A nanobody against Neisseria glutaredoxin, one candidate at a time

Our starting design is a nanobody of 121 residues, modelled against the C-terminal end of a glutaredoxin from Neisseria, with its CDR3 lying along a strand of the target. Every structure and every change in binding that we discuss is a computer prediction, and none is measured.

The target sequence is: MPNLYFYSSLCPDTPPFDAALQELGVEYEAIDITESMANLKRFLQVRDTADAYASRRGTLSVGVPVLITDDGDYVFMPDELKACFSQ

The starting nanobody is: QVQLVESGGGSVQAGGSLRLSCAASGVTSSIYKMGWFRQAPGKQREFVAAISISGDPTYYADSVKGRFTITRDNAKNTMYLQMDSLKPEDTAVYYCNALLRSGGRRLESYWGQGTQVTVSS

Modelled complex:
Amino acid sequence: MPNLYFYSSLCPDTPPFDAALQELGVEYEAIDITESMANLKRFLQVRDTADAYASRRGTLSVGVPVLITDDGDYVFMPDELKACFSQ
Amino acid sequence: QVQLVESGGGSVQAGGSLRLSCAASGVTSSIYKMGWFRQAPGKQREFVAAISISGDPTYYADSVKGRFTITRDNAKNTMYLQMDSLKPEDTAVYYCNALLRSGGRRLESYWGQGTQVTVSS
Repeated sequence: MPNLYFYSSLCPDTPPFDAALQELGVEYEAIDITESMANLKRFLQVRDTADAYASRRGTLSVGVPVLITDDGDYVFMPDELKACFSQ
Repeated sequence: QVQLVESGGGSVQAGGSLRLSCAASGVTSSIYKMGWFRQAPGKQREFVAAISISGDPTYYADSVKGRFTITRDNAKNTMYLQMDSLKPEDTAVYYCNALLRSGGRRLESYWGQGTQVTVSS
């Protein structure tokens, strides 16, 4: 399965996350949750069920950007991308 | 909480060797991956080497391949970097990094304080 990148073009955290992905050469399927209702619903299925989001449920914290690796790990911060994908 | 304790830095002449150690303590989650990064004055922090929890996949920056060897003692949660054939260009602060897999498979990154390596010509 590909790595999945959920983000919003409206989120101020997106530019530094994008920069890290590009620098590291990570390949992924990109899903802008603010581009369409289908993309938003795809994200909500993850946000409402995944244990990685348990602390965010019931809050206004959306939980993007996030990279979900092909192994099923959740990466929320640029420094964690660097730790995970540097080679 | 999680702490990474680095040791083994110092000064050597070109062609010499140093061995860095990084011991992880306070770990309540599994360590997924550990690695070394370095930062020379006026440069961005760069990747040096990494090792997975199994110890089998190791990764090296092109600039250190063949000269540096990373190993891990999983029983001690300790990682080592053997640095041979050192060059002045290896002079930098070396940072230990640990990537932990916490609840919900969330990856969390921790960093040591850094240890200075100085290689004189």

We number each chain sequentially, without an antibody numbering scheme. In the binder's CDR3, R105 and L107 pair their backbones with the target's Y74, while R101 and R105 form salt bridges with its D73. The binder's L107 rests against target D73, V75 and C84, its L99 against A83 and C84, and its S109 makes a backbone hydrogen bond to E80. From CDR1, K33 hydrogen bonds to the backbone of target C84. The binder's F37, F47 and Y59 cover the target's tail, S86 and Q87.

A script picks the substitutions, always in the binder. Each candidate is built on the running best and compared with it.

We begin with Y32K, K33R and E108T, and predicted affinity is higher. The old tyrosine only grazes target D71, D73 and C84, whereas K32 forms salt bridges with both aspartates. R33 keeps the hydrogen bond to the backbone of target C84 and adds one to S86, as suits a guanidinium group with several donors. T108 is as marginal a contact as the glutamate was, but it removes a negative charge near target E80. Any of these could help, and we cannot divide the credit. This candidate becomes the running best.

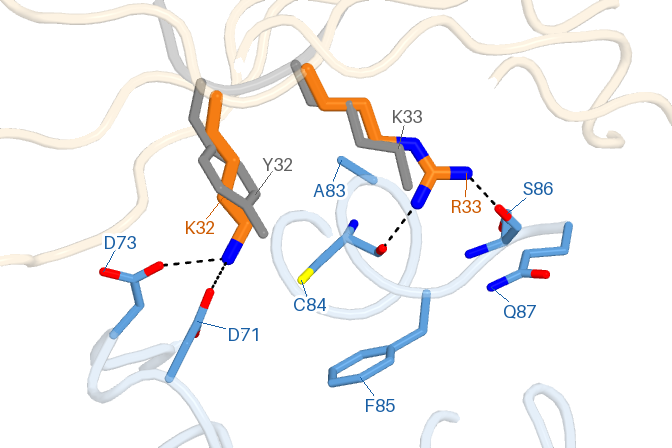
K33R and Y32K near target D71, D73, C84 and S86, with old side chains in gray, new ones in orange and target residues in blue. Only one of the repeated predictions is pictured each time, with dashes for its possible hydrogen bonds; the discussion ignores those that don't recur across predictions.

Next come L99G and R105Y. Predicted affinity is much lower, and the model cannot place the binder reliably, so we can reason only from what is removed. L99 lies against target E80, A83 and C84, and glycine has no side chain to do that. R105 hydrogen bonds to the backbone of target D71 and G72 and pairs with the charge of D73, which a neutral tyrosine cannot fully reproduce. Either loss could matter.

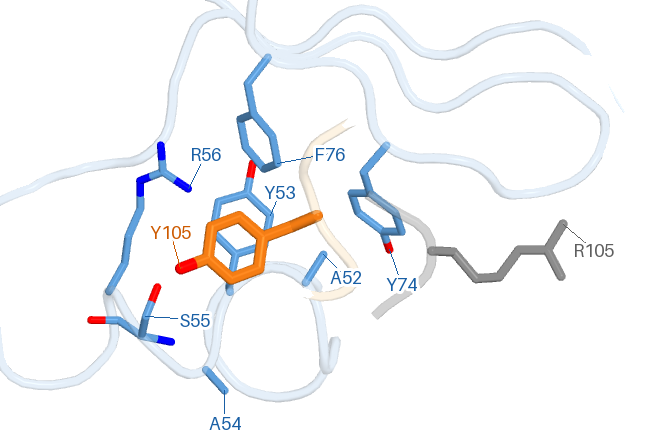
R105Y laid onto the earlier design's pose, with target A52 through R56, Y74 and F76.

With R33Y, L99A and G104S, predicted affinity falls sharply. No dependable binding mode emerges. The substitutions remove the arginine that bonds to the backbone of target C84 and S86 and shorten the leucine next to it on the target's helix. G104 only skims target D51, A52 and Y74, so its contacts say little about the serine.

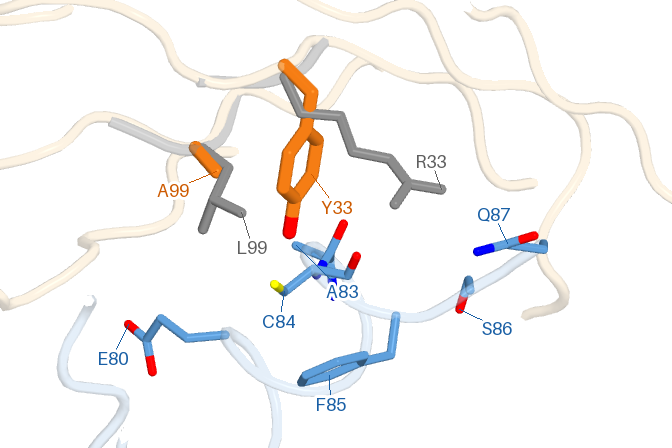
R33Y and L99A laid onto the earlier design's pose, with target E80 and A83 through Q87.

The pair R33L and G104V also gives far lower predicted affinity. The binder's position is again uncertain. A leucine side chain cannot donate hydrogen bonds to the target's backbone, which makes losing R33 a plausible cause, although this candidate does not separate it from the valine.

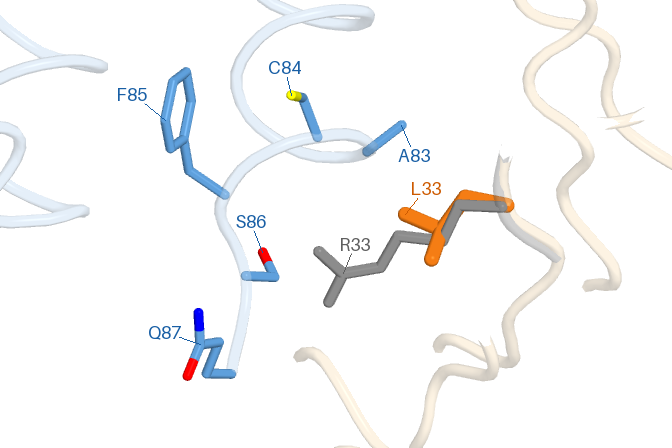
R33L laid onto the earlier design's pose, beside target A83 through Q87.

Now take L99T and T108D, for which predicted affinity is lower. The smaller, more polar threonine makes only faint contact with target A83 and C84, where leucine sits snugly. D108 puts a negative charge close to target E80, and elsewhere the binder's R106 loses its contact with target A52. Looser packing and charge repulsion are both reasonable explanations.

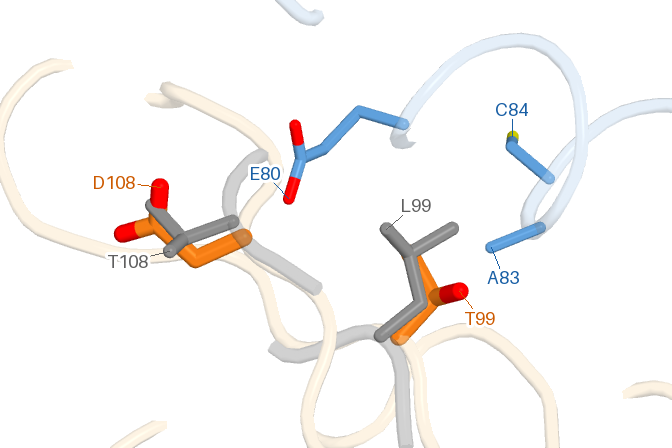
L99T and T108D with target E80, A83 and C84.

L99A, R105L and L107F together bring a large drop in predicted affinity. The model finds no convincing arrangement of the pair. Besides trimming position 99, this candidate changes both residues that pair with the backbone of target Y74. Leucine at 105 cannot form the salt bridge to target D73, and phenylalanine at 107 may be too bulky for the space by V75 and C84.

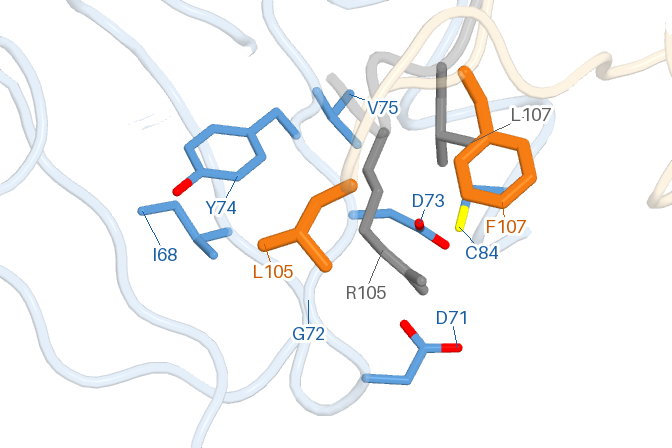
R105L and L107F laid onto the earlier design's pose, with target I68, D71 through V75 and C84.

For K32Y, R33Y and L99A, predicted affinity is far below the running best. There is no trustworthy complex to inspect. K32's salt bridges to target D71 and D73 are given up, along with R33's hydrogen bonds and much of the side chain at 99. The starting design has tyrosine at 32, so that residue can be accommodated in at least one setting.

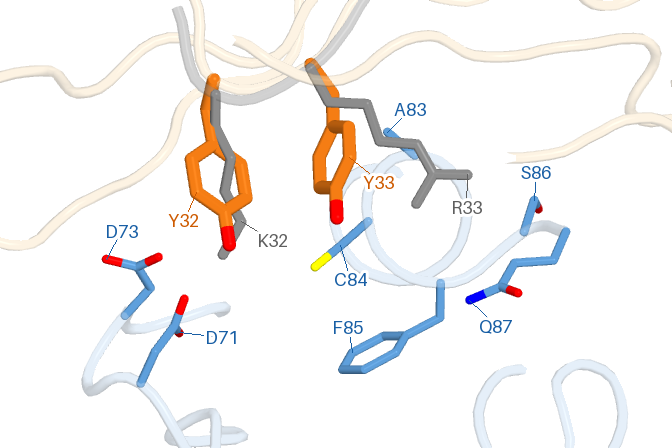
R33Y and K32Y laid onto the earlier design's pose, with target D71, D73 and A83 through Q87.

The next candidate carries K32Y, D56G and L99V, and its predicted affinity is much lower. Its placement is unresolved. R33 is kept this time, but the lysine that meets target D71 and D73 is gone. The binder's D56 has no consistent contact with the target, and valine at 99 is shorter than leucine but still hydrophobic. The lost charge is a suspect, though the contacts cannot settle it.

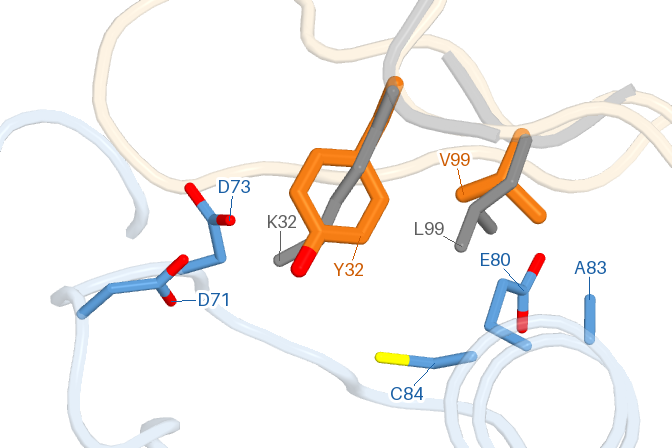
K32Y and L99V laid onto the earlier design's pose, with target D71, D73, E80, A83 and C84.

N97Y with L99V gives higher predicted affinity. N97 hardly reaches target A83, while the longer tyrosine lies against it and hydrogen bonds to its backbone. V99 stays in contact with target A83 and C84 but gives up E80, and the binder's R106 leaves target A52. The new tyrosine contacts are a likely source of the gain, though the pair is tested together. We also see that valine at 99 can be tolerated. Both substitutions are carried forward into the new running best.

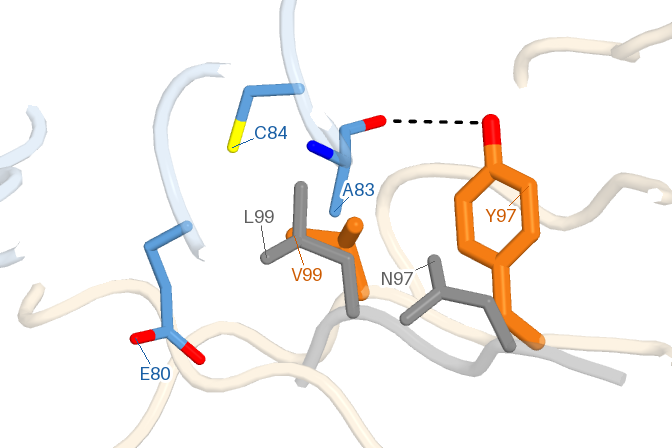
L99V and N97Y with target E80, A83 and C84.

On this background, K32Y, G104F and S109Y lower predicted affinity greatly. The model does not settle on a binding position. The salt bridges from K32 are removed again, and large rings replace small residues at 104 and 109. S109's hydrogen bond to target E80 involves backbone and could survive a substitution in principle, but tyrosine may crowd that helix.

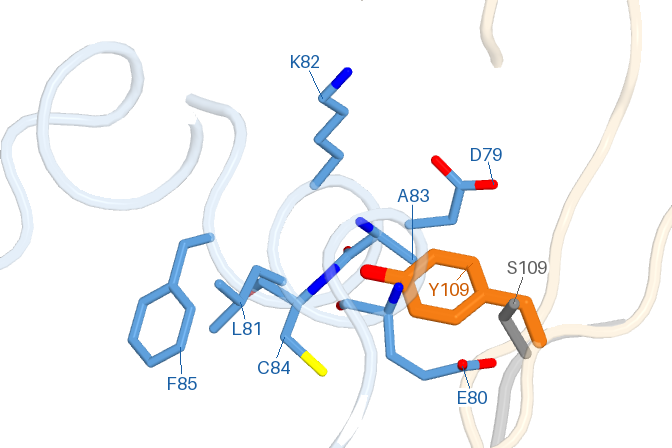
S109Y laid onto the earlier design's pose, beside target D79 through F85.

With Y59P and V99I, predicted affinity goes down. Proline still touches target Q87, as tyrosine does, and isoleucine meets A83 and C84, as valine does. The contacts do not explain this result. Proline might strain the binder's backbone near CDR2, but that is conjecture.

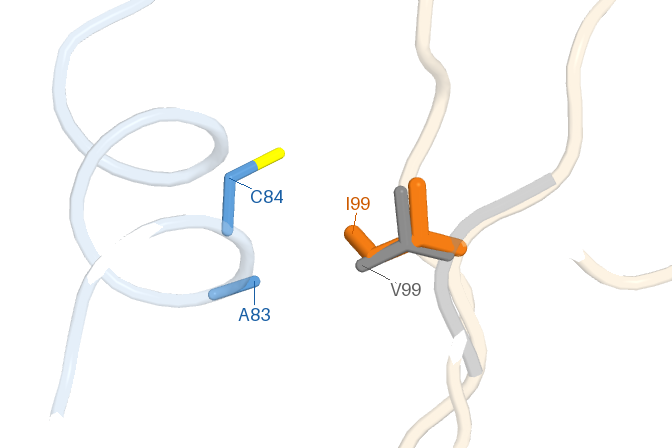
V99I with target A83 and C84.

Then we have R33S and V99L, and predicted affinity is far lower. Here there is a complex to examine. In the running best, R33 hydrogen bonds to the backbone of target A83, C84 and S86, while the short serine merely brushes A83. Leucine at 99 retains the contacts with A83 and C84 and has served in earlier designs. That points to the loss of arginine as the likelier cause.

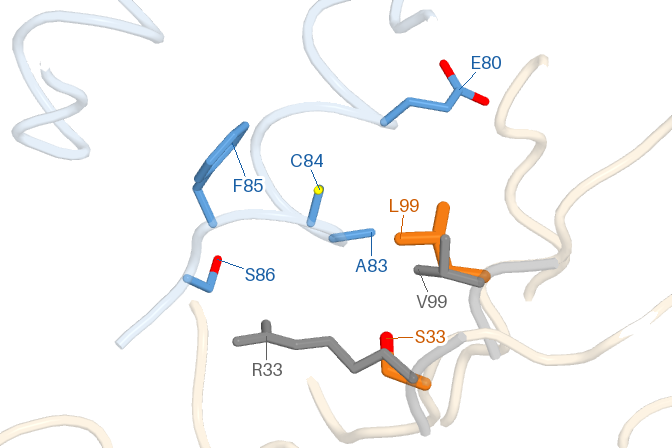
V99L and R33S with target E80 and A83 through S86.

S54R, Y97N and V99A produce a steep fall in predicted affinity. The binder cannot be positioned with any certainty. Its S54 has no stable target contact to lose, while the other substitutions remove the tyrosine at target A83 and shrink the side chain against A83 and C84. Asparagine at 97 is workable earlier alongside leucine, so perhaps the trouble is having small residues at both positions.

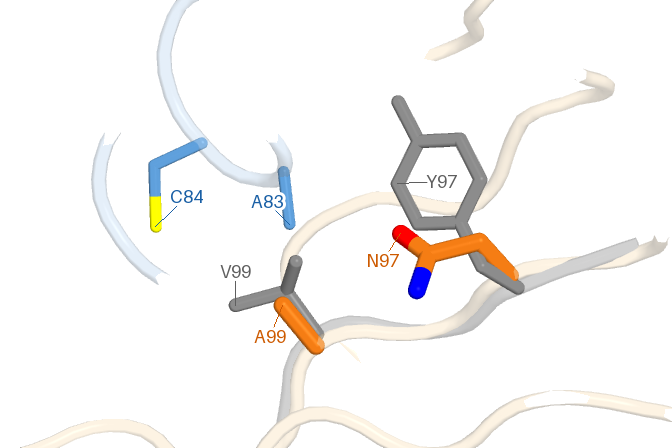
V99A and Y97N laid onto the earlier design's pose, with target A83 and C84.

G104I and R106L leave predicted affinity essentially unchanged. Isoleucine makes real contact with target D51 and A52, which glycine only skims, and leucine lies against target F76 as arginine does. So neither glycine at 104 nor a charge at 106 appears essential, and the added contact brings no net gain. The running best stays.

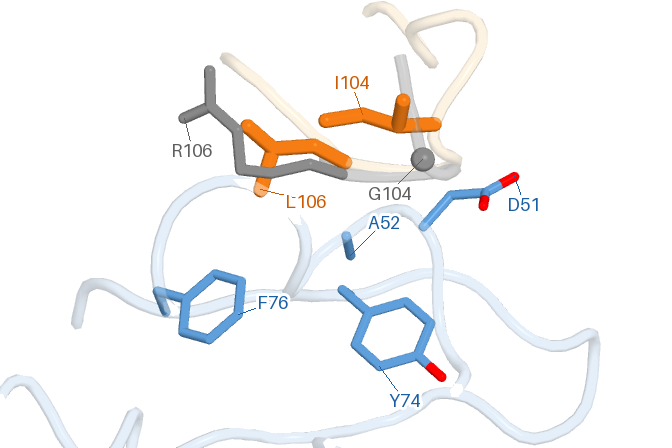
G104I and R106L with target D51, A52, Y74 and F76.

For Y59I and Y97D, predicted affinity is much lower. The modelled placement is unreliable. Y59's ring against target Q87 is removed, as are Y97's contact and hydrogen bond with target A83. Aspartate is short, cannot ordinarily donate that bond, and would bring negative charge toward an acidic target surface.

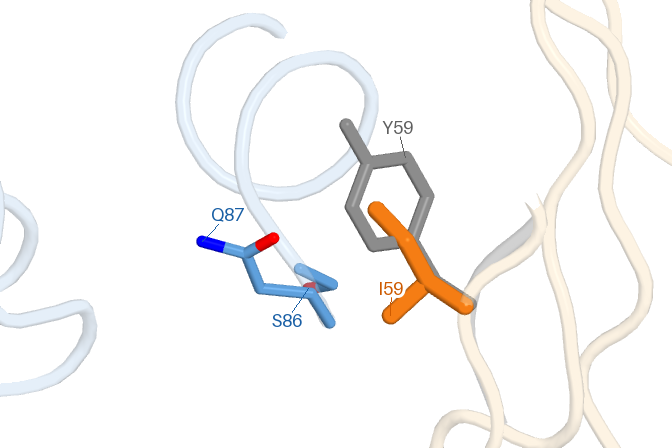
Y59I laid onto the earlier design's pose, with target S86 and Q87.

Y97F and V99T yield lower predicted affinity. Phenylalanine keeps the ring against target A83 but, lacking the hydroxyl, loses the hydrogen bond. Threonine has nearly the shape of valine, yet only grazes target A83 and C84, and the binder's S109 loses its bond to E80. Both the missing hydroxyl at 97 and the added polarity at 99 may contribute.

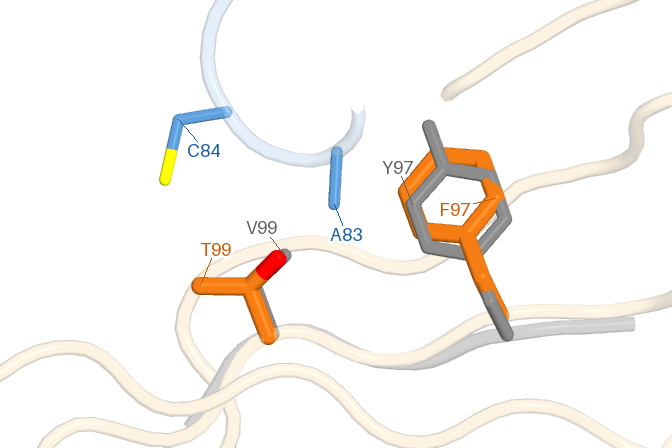
V99T and Y97F with target A83 and C84.

The best design overall is therefore the candidate that adds N97Y and L99V to Y32K, K33R and E108T. Its predicted affinity is higher than that of the start, and the model is confident about its interface.

Its sequence is: QVQLVESGGGSVQAGGSLRLSCAASGVTSSIKRMGWFRQAPGKQREFVAAISISGDPTYYADSVKGRFTITRDNAKNTMYLQMDSLKPEDTAVYYCYAVLRSGGRRLTSYWGQGTQVTVSS

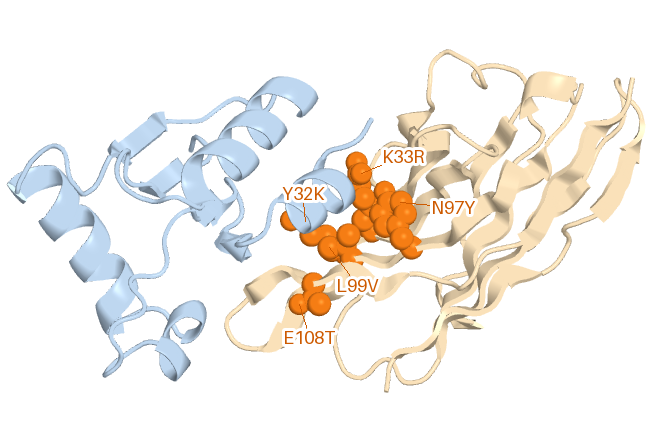
The whole final complex, with the target in pale blue, the binder in pale orange and the side chains that differ from the start as orange spheres.

So what does this target want? The predictions favor positive side chains facing its D71 and D73, supplied by the binder's K32, R101 and R105, with R105 and L107 pairing along the backbone of target Y74. At the end of the target's last helix, they favor long hydrogen bond donors: arginine at binder position 33 for the backbone of A83, C84 and S86, and tyrosine at 97 for A83. They favor a medium hydrophobic residue, valine or leucine, at 99 against A83 and C84, with the binder's F47 and Y59 retained over the tail. Positions 104 and 106 seem to allow some variation.

Since the substitutions always come in groups, the warnings are inferences too. The predictions argue against removing the positive residues at 32, 33 or 105, putting glycine, alanine or threonine at 99, and placing acidic side chains at 97 or 108, near the helix that carries the target's E80.